# Side-chain changes in a minibinder for a Kribbella solani oxidoreductase

A phenylalanine near the end of the target chain lay among nonpolar side chains beside an open strand edge. This site belonged to an LLM class flavin-dependent oxidoreductase from Kribbella solani, possibly a single domain of it. All structures and binding outcomes here were computed, not measured.

Target: MSSRPVELTHLSTTLVGKDHRAVEQLVQGLRPRNANPATYAAAVNAGTVDDQIRRFRELSEAGVAEVMISLPDLETLDSVAEVISAFRM

Starting 71-residue minibinder: HLIERFSVQIELKSPVPDKKVTKKQLKDYLSPDDYKDAMKVVDILIKVAGSEEGVSIFLDKKTNTFRVSLQ

Computed backbone of the complex, before any changes:
């Protein structure tokens, strides 16, 4: 009666690559000319498939039930699918 | 706790209404360029879901975004 489930939703800009080299190339290609590379990479949560799975697992442990992925780029859809598939049963 | 739901969204270049749509209806509401982008997202998420019934597709006028939710 006194407790109700609260569904936590996380909106995440996500730049995902299959490996570190791919991530670096994506950051270089998408980064605005005047933006610091490390700052931009952090803002878009740049990382490999494994980095993103780890990040989303940490969010799950913190109580997040829904993740909305905002894509800055479509070249990486296969990698995005791989990340999401890691959480499907 | 497990993550129960994923959604993927992209920003569109042309205006859209607020509407839940089917895959077949997308070209009725999207410019040709936006349609190509949206279909890439829809098709890959249908593949992840295993069926068209496993996804819901939303257009948002206020943010001018396209969103696909896995069900």
């Amino acid at each position: 009666m006194s407790s109700r489930p609260v569904e936590l939703t996380h909106l995440s800009t996500t730049l995902v690559g299959k490996d570190h080299r791919a991530v670096e190339q994506l950051v270089q290609g998408l980064r605005p000319r005047n933006a610091n590379p490390a700052t931009y990479a952090a803002a878009v949560n740049a990382g490999t498939v494994d980095d993103q799975i780890r990040r989303f697992r940490e969010l799950s442990e913190a109580g997040v039930a829904e993740v909305m992925i905002s894509l800055p780029d479509l070249e990486t859809l296969d990698s995005v699918a791989e990340v999401i598939s890691a959480f499907r049963m | 706790h497990l993550i129960e739901r994923f959604s993927v969204q992209i920003e569109l270049k042309s205006p859209v209404p607020d509407k839940k749509v089917t895959k077949k209806q997308l070209k009725d509401y999207l410019s040709p360029d936006d349609y190509k982008d949206a279909m890439k997202v829809v098709d890959i998420l249908i593949k992840v879901a295993g069926s068209e019934e496993g996804v819901s597709i939303f257009l948002d006028k206020k943010t001018n975004t396209f969103r696909v939710s896995l069900q």

Binder residues 4 to 9 paired through backbone hydrogen bonds with target A65 to L71, while the binder's second helix rested against target L74, L77, D78 and A81. Each step modified the current lead, meaning the best design up to that point.

## 1. L2M

Binder L2, in the opening loop, grazed target S60, V64 and A65. With L2M in place, predicted binding stayed level, and leucine was retained. Methionine merely brushed S60 and V64, suggesting that neither side chain buried much surface.

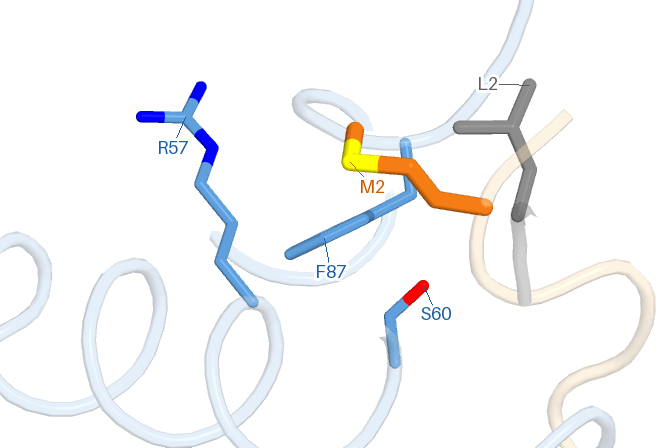
L2M with target R57, S60 and F87, showing the old side chain in gray, the new in orange and target residues in blue. Here and below, any dashes link polar atoms that lie close in one sampled model; the description keeps to bonds found in a majority of the models.

## 2. D28N

D28N removed a charge from the binder's first helix, at a position without lasting target contact. This binder was predicted to bind about as strongly as the current lead and was not kept. Asparagine also stayed clear of the target, probably explaining the indifference.

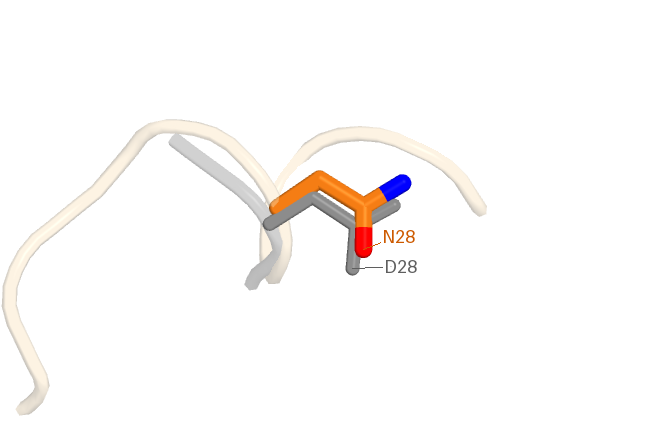
D28N, with no target residue near enough to draw.

## 3. F6D, Q9H, V48A

In the binder's first strand, F6 nestled among target F56, V67, I69, I84 and F87, and the Q9 side chain met S70. Helical V48 touched target A81. The prediction for these substitutions was strongly unfavorable, and they were dropped. No reliable complex emerged. Burying aspartate among nonpolar residues was a plausible cause, though it was not isolated.

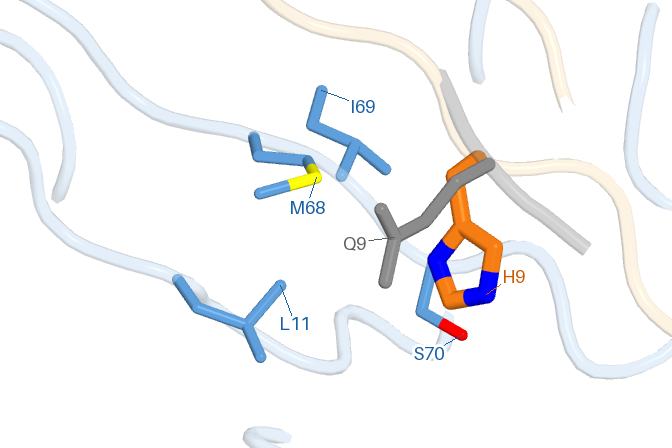
Q9H with target L11, M68, I69 and S70.

## 4. L45W

Binder L45, in the second helix, only just reached target I84. With L45W in place, predicted binding fell sharply, so leucine stayed. Tryptophan pressed against target V80 and I84, but binder I10 lost target L71 and binder I44 lost D78. The large ring may have wedged neighboring surfaces apart.

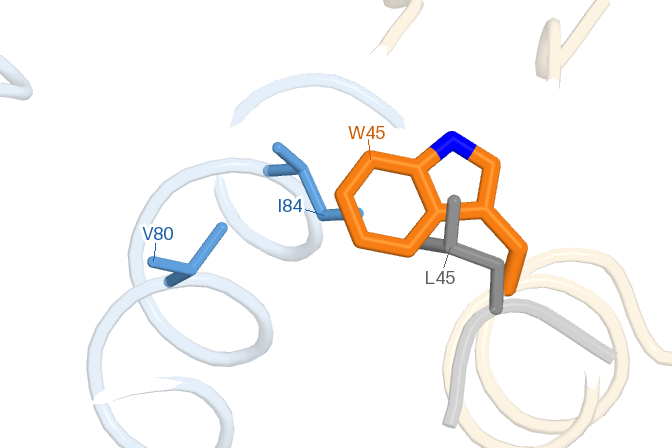
L45W with target V80 and I84.

## 5. R5F, F6V, Q9V

These substitutions altered the binder's pairing strand, where R5 formed salt bridges with target E7 and E66, F6 filled the nonpolar pocket and Q9 met S70. The variant was predicted to bind more weakly than the current lead and was discarded. Backbone pairing survived, but both salt bridges vanished, V6 reached only target I69 and I84, and V9 leaned on M68. An underfilled pocket probably contributed.

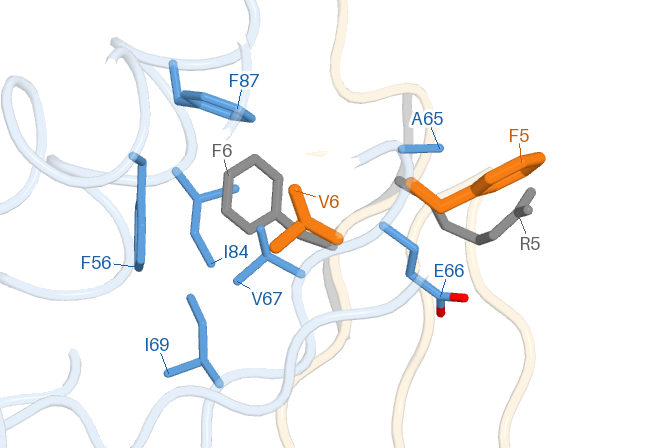
F6V and R5F with target F56, E66, V67, I69, I84 and F87.

## 6. F66L

Binder F66, in the fourth strand, had no persistent target contact. The predicted effect of F66L was neutral, leaving the current lead unchanged. Leucine made no contact either, and the fold apparently tolerated a smaller nonpolar residue.

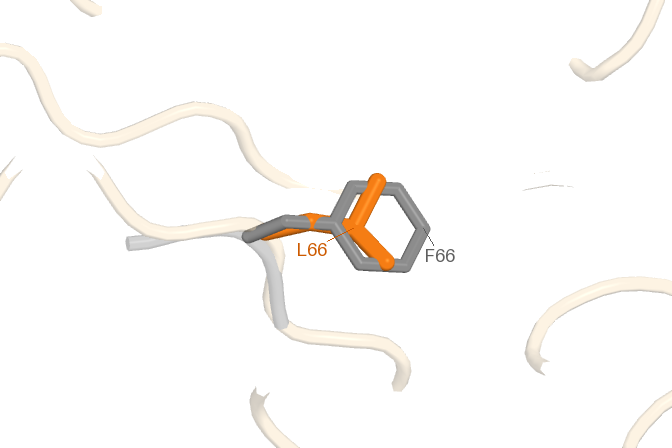
F66L, with no target residue within drawing range.

## 7. I44W, L45E, V48D

Along the binder's second helix, I44 touched target L77, D78 and A81, L45 grazed I84, and V48 met A81. With all three substitutions in place, predicted binding stayed level, and none was adopted. W44 lay against target L77, V80 and A81 and hydrogen-bonded to the L77 backbone, while D48 formed a salt bridge with target R88. E45 had no stable contact, and binder V41 lost L77. Gains and losses may have cancelled.

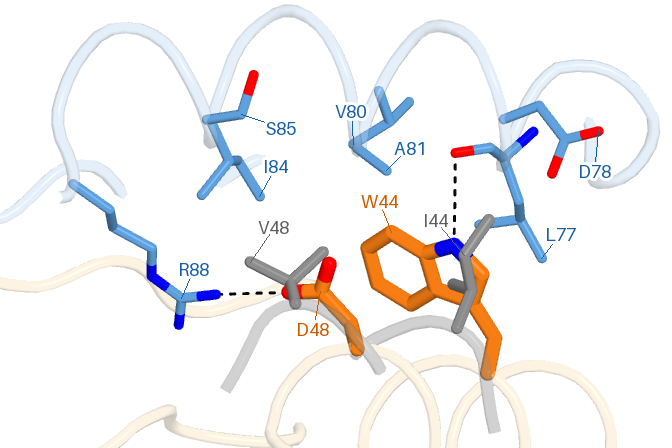
I44W and V48D with target L77, V80, A81 and R88.

## 8. F6G, V8I, L70I

Binder F6 occupied the pocket, nearby V8 touched target L71, and fourth-strand L70 skimmed target I84 and R88. The triple variant was predicted to bind far more weakly than the current lead and was dropped. It could not be placed with confidence. Losing the whole ring to flexible glycine seemed the likeliest cause, although the other substitutions were not tested separately.

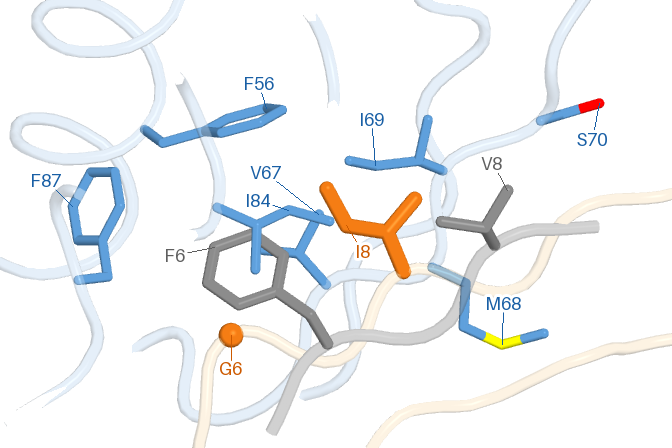
V8I and F6G laid onto the earlier design's pose, with target F56, V67, I69, I84 and F87.

## 9. F6L

Binder F6, with its ring among the target's nonpolar residues, was now replaced alone. The prediction for F6L was unfavorable, and phenylalanine remained. Leucine kept target V67 and I84 but missed F56, I69 and F87. Hydrophobicity alone thus appeared insufficient without the ring's reach and flat shape.

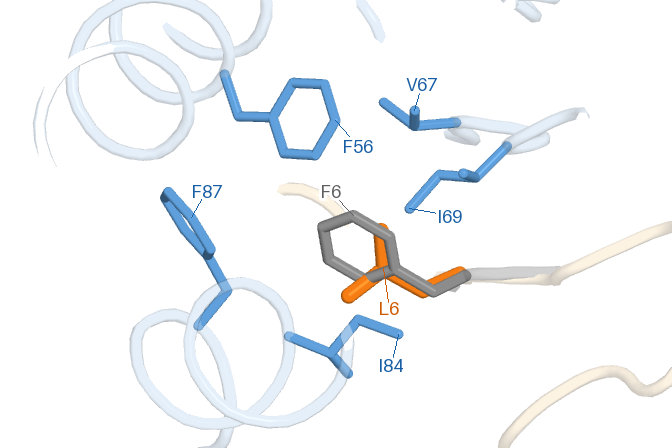
F6L with target F56, V67, I69, I84 and F87.

## 10. S7F, K40W, A49Q

Binder S7 paired with the target strand and touched M68, while helical K40 and A49 brushed target L77 and R88, respectively. With these substitutions in place, predicted binding fell, and they were set aside. F7 contacted target E66 and M68, W40 covered L74 and L77, and Q49 still grazed R88. However, binder I44 lost target D78 and A81, so added bulk may have displaced existing packing.

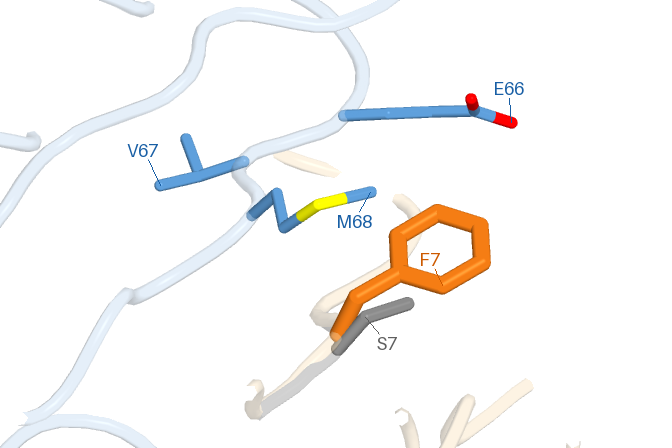
S7F with target E66, V67 and M68.

## 11. E4D, F6L, S7E

Binder loop residue E4 sat near the like-charged target E7, F6 filled the pocket, and S7 touched target M68. This variant was predicted to bind far more weakly than the current lead and was rejected. D4 escaped the repulsion, but the new binder E7 approached acidic target E66, and L6 again reached only V67 and I84. Binder R5 also lost its bridge to target E7. Charge effects plausibly compounded the cost of F6L.

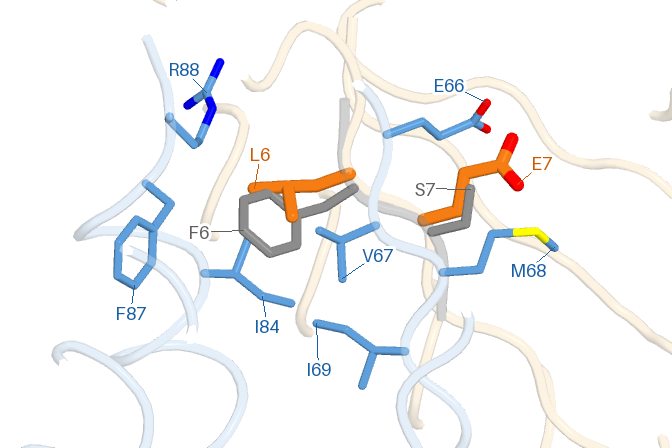
F6L and S7E with target E66, V67, M68 and I84.

## 12. D37A

Binder D37, in the second helix, rested on target L74. The computed effect of D37A was neutral, so aspartate stayed. Alanine scarcely reached L74, implying that this peripheral contact contributed little.

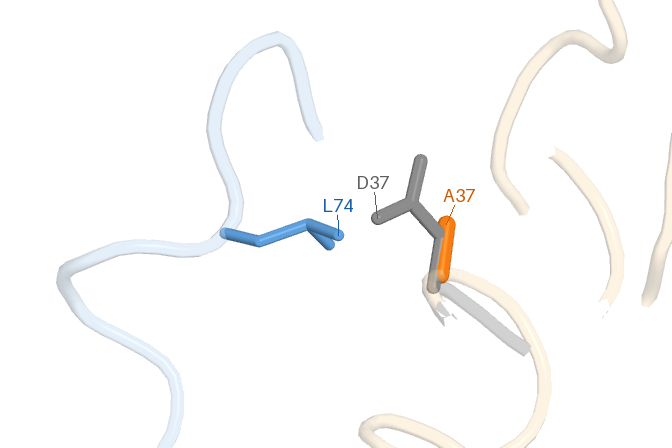
D37A with target L74.

## 13. A49R

Binder A49, further along that helix, made glancing contact with target R88. With A49R in place, predicted binding rose, and this design became the current lead. Arginine found no consistent target partner, although distant binder H1 gained contact with target E61. The contacts did not clearly explain the improvement.

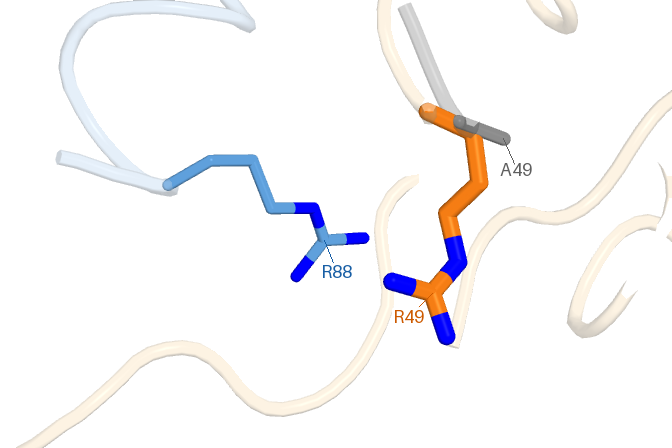
A49R with target R88.

## 14. L45R

L45R put a long, charged side chain where the binder's leucine had grazed target I84. This binder was predicted to bind far more weakly than the current lead and was discarded. Arginine held no target contact, and the binder shifted, breaking its R5 bridge to target E66 and its V41 contact with L77. Leucine may have helped seat the helix.

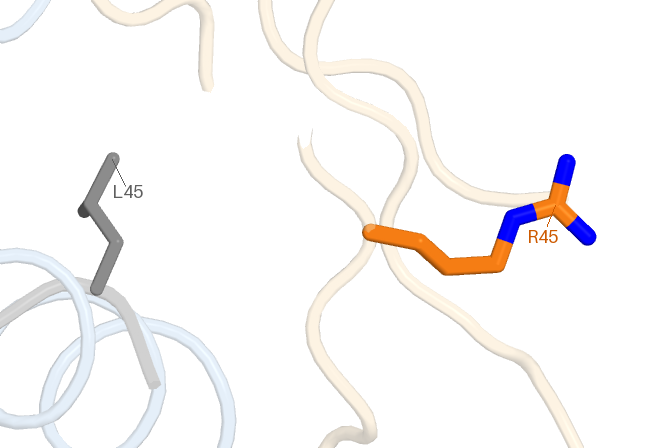
L45R with the old binder laid onto the new pose and no target residue close enough to draw.

## 15. R5K, V41I, L70V

Binder R5 bridged to target E7 and E66, helical V41 touched L77, and fourth-strand L70 brushed I84. The prediction for this set was favorable, and all three joined A49R in the current lead. K5 kept backbone pairing and contact with E66 without the salt bridges. I41 spanned target L74 and L77, V70 met target M89, and binder R67 gained target M68. Broader nonpolar packing probably helped, but no single substitution could be credited.

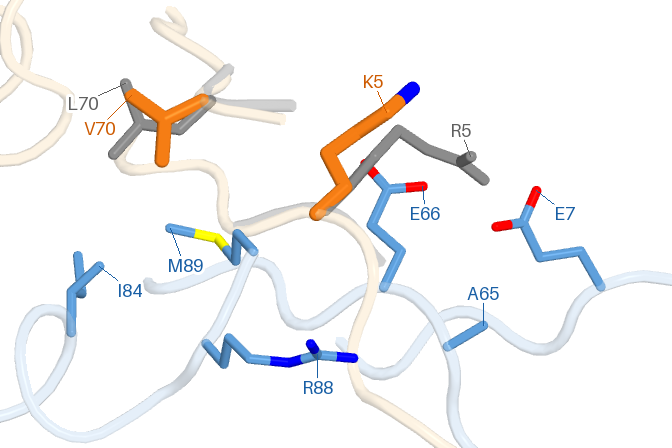
R5K and L70V with target E7, E66, I84 and M89.

## 16. F6M, L45W, R67M

Binder F6 now contacted target F56, V67, I84, F87 and M89, while L45 skimmed I84 and fourth-strand R67 lay on M68. With these substitutions in place, predicted binding fell, and the current lead stood. M6 lost target F56, W45 pressed on I84, and M67 preserved the M68 contact. Binder I44 again lost target D78. Both a missing ring at 6 and crowding at 45 were plausible causes.

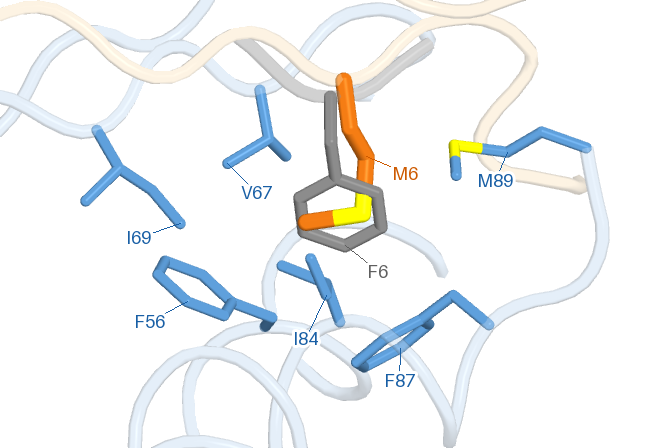
F6M with target F56, V67, I84, F87 and M89.

## 17. L45F

L45F placed an aromatic ring where the binder's leucine lightly touched target I84. This binder was predicted to bind far more weakly than the current lead and was not kept. Phenylalanine met I84 more fully, but binder I10 and I44 lost target L71 and D78, respectively. The same losses had followed L45W alone, supporting the inference that bulk here disturbed the fit.

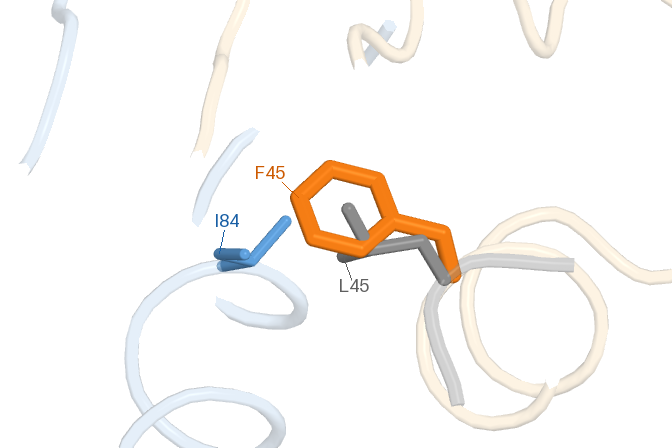
L45F with target I84.

## 18. F6Y

F6Y added a hydroxyl to the binder ring enclosed by target F56, V67, I84, F87 and M89. The prediction was strongly unfavorable, and phenylalanine was retained. No dependable bound arrangement was found. The pocket presumably lacked room or a hydrogen-bonding partner for the hydroxyl.

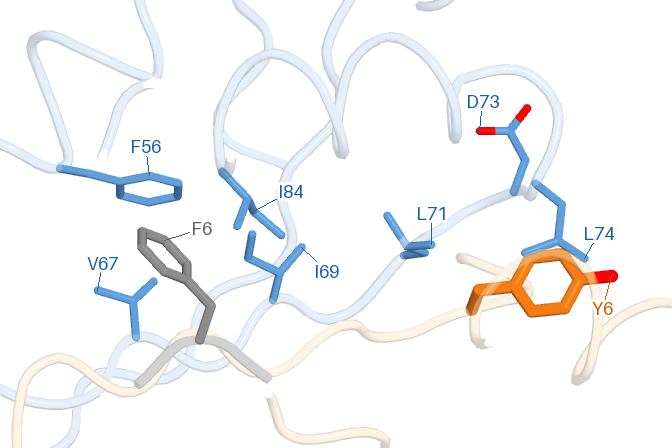
F6Y laid onto the earlier design's pose, with target F56, V67, I69, L71 and I84.

## 19. H1L

Binder H1, at the tip of the opening loop, made a backbone hydrogen bond to target S60. With H1L in place, predicted binding fell steeply, so histidine stayed. Leucine only grazed S60, binder F6 and V70 both lost target M89, and binder I10 lost L71. The terminus may have helped align the interface, though a backbone bond did not explain the side-chain preference.

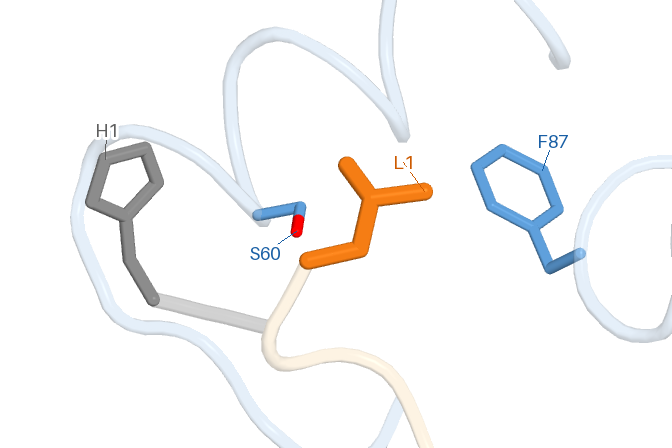
H1L with the old binder laid onto the new pose, alongside target S60 and F87.

## The resulting design

The best design came from step 15. It carried R5K, V41I, A49R and L70V, had a confidently modelled interface, and was predicted to bind more strongly than the start.

Final sequence: HLIEKFSVQIELKSPVPDKKVTKKQLKDYLSPDDYKDAMKIVDILIKVRGSEEGVSIFLDKKTNTFRVSVQ

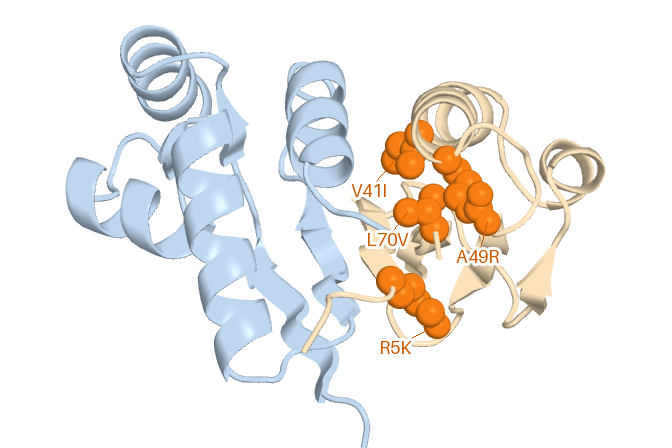
The final complex, with the target pale blue, the binder pale orange and side chains that differ from the start as orange spheres.

## What the target wanted from a binder

The predictions favored a binder strand paired with target A65 to L71, with phenylalanine at position 6 and nonpolar I3, V8 and I10 flanking it. On the second helix, aliphatic residues at 41, 44 and 48 covered the target surface from L74 to I84. Histidine was preferred to leucine at position 1, and arginine to alanine at 49, for uncertain reasons. Binder K5, I41 and V70 were favored as a set, so salt bridges at 5 appeared dispensable. The substitutions tried at 2, 28, 37 and 66 mattered little.

The predictions argued against smaller, more flexible or more polar residues at binder position 6 and, less certainly, against an acid at 7 beside target E66. They also favored keeping leucine at 45 despite its slight contact. Glutamate was tolerated there alongside two other helix substitutions, but tryptophan, phenylalanine and arginine each sharply lowered predicted binding on their own.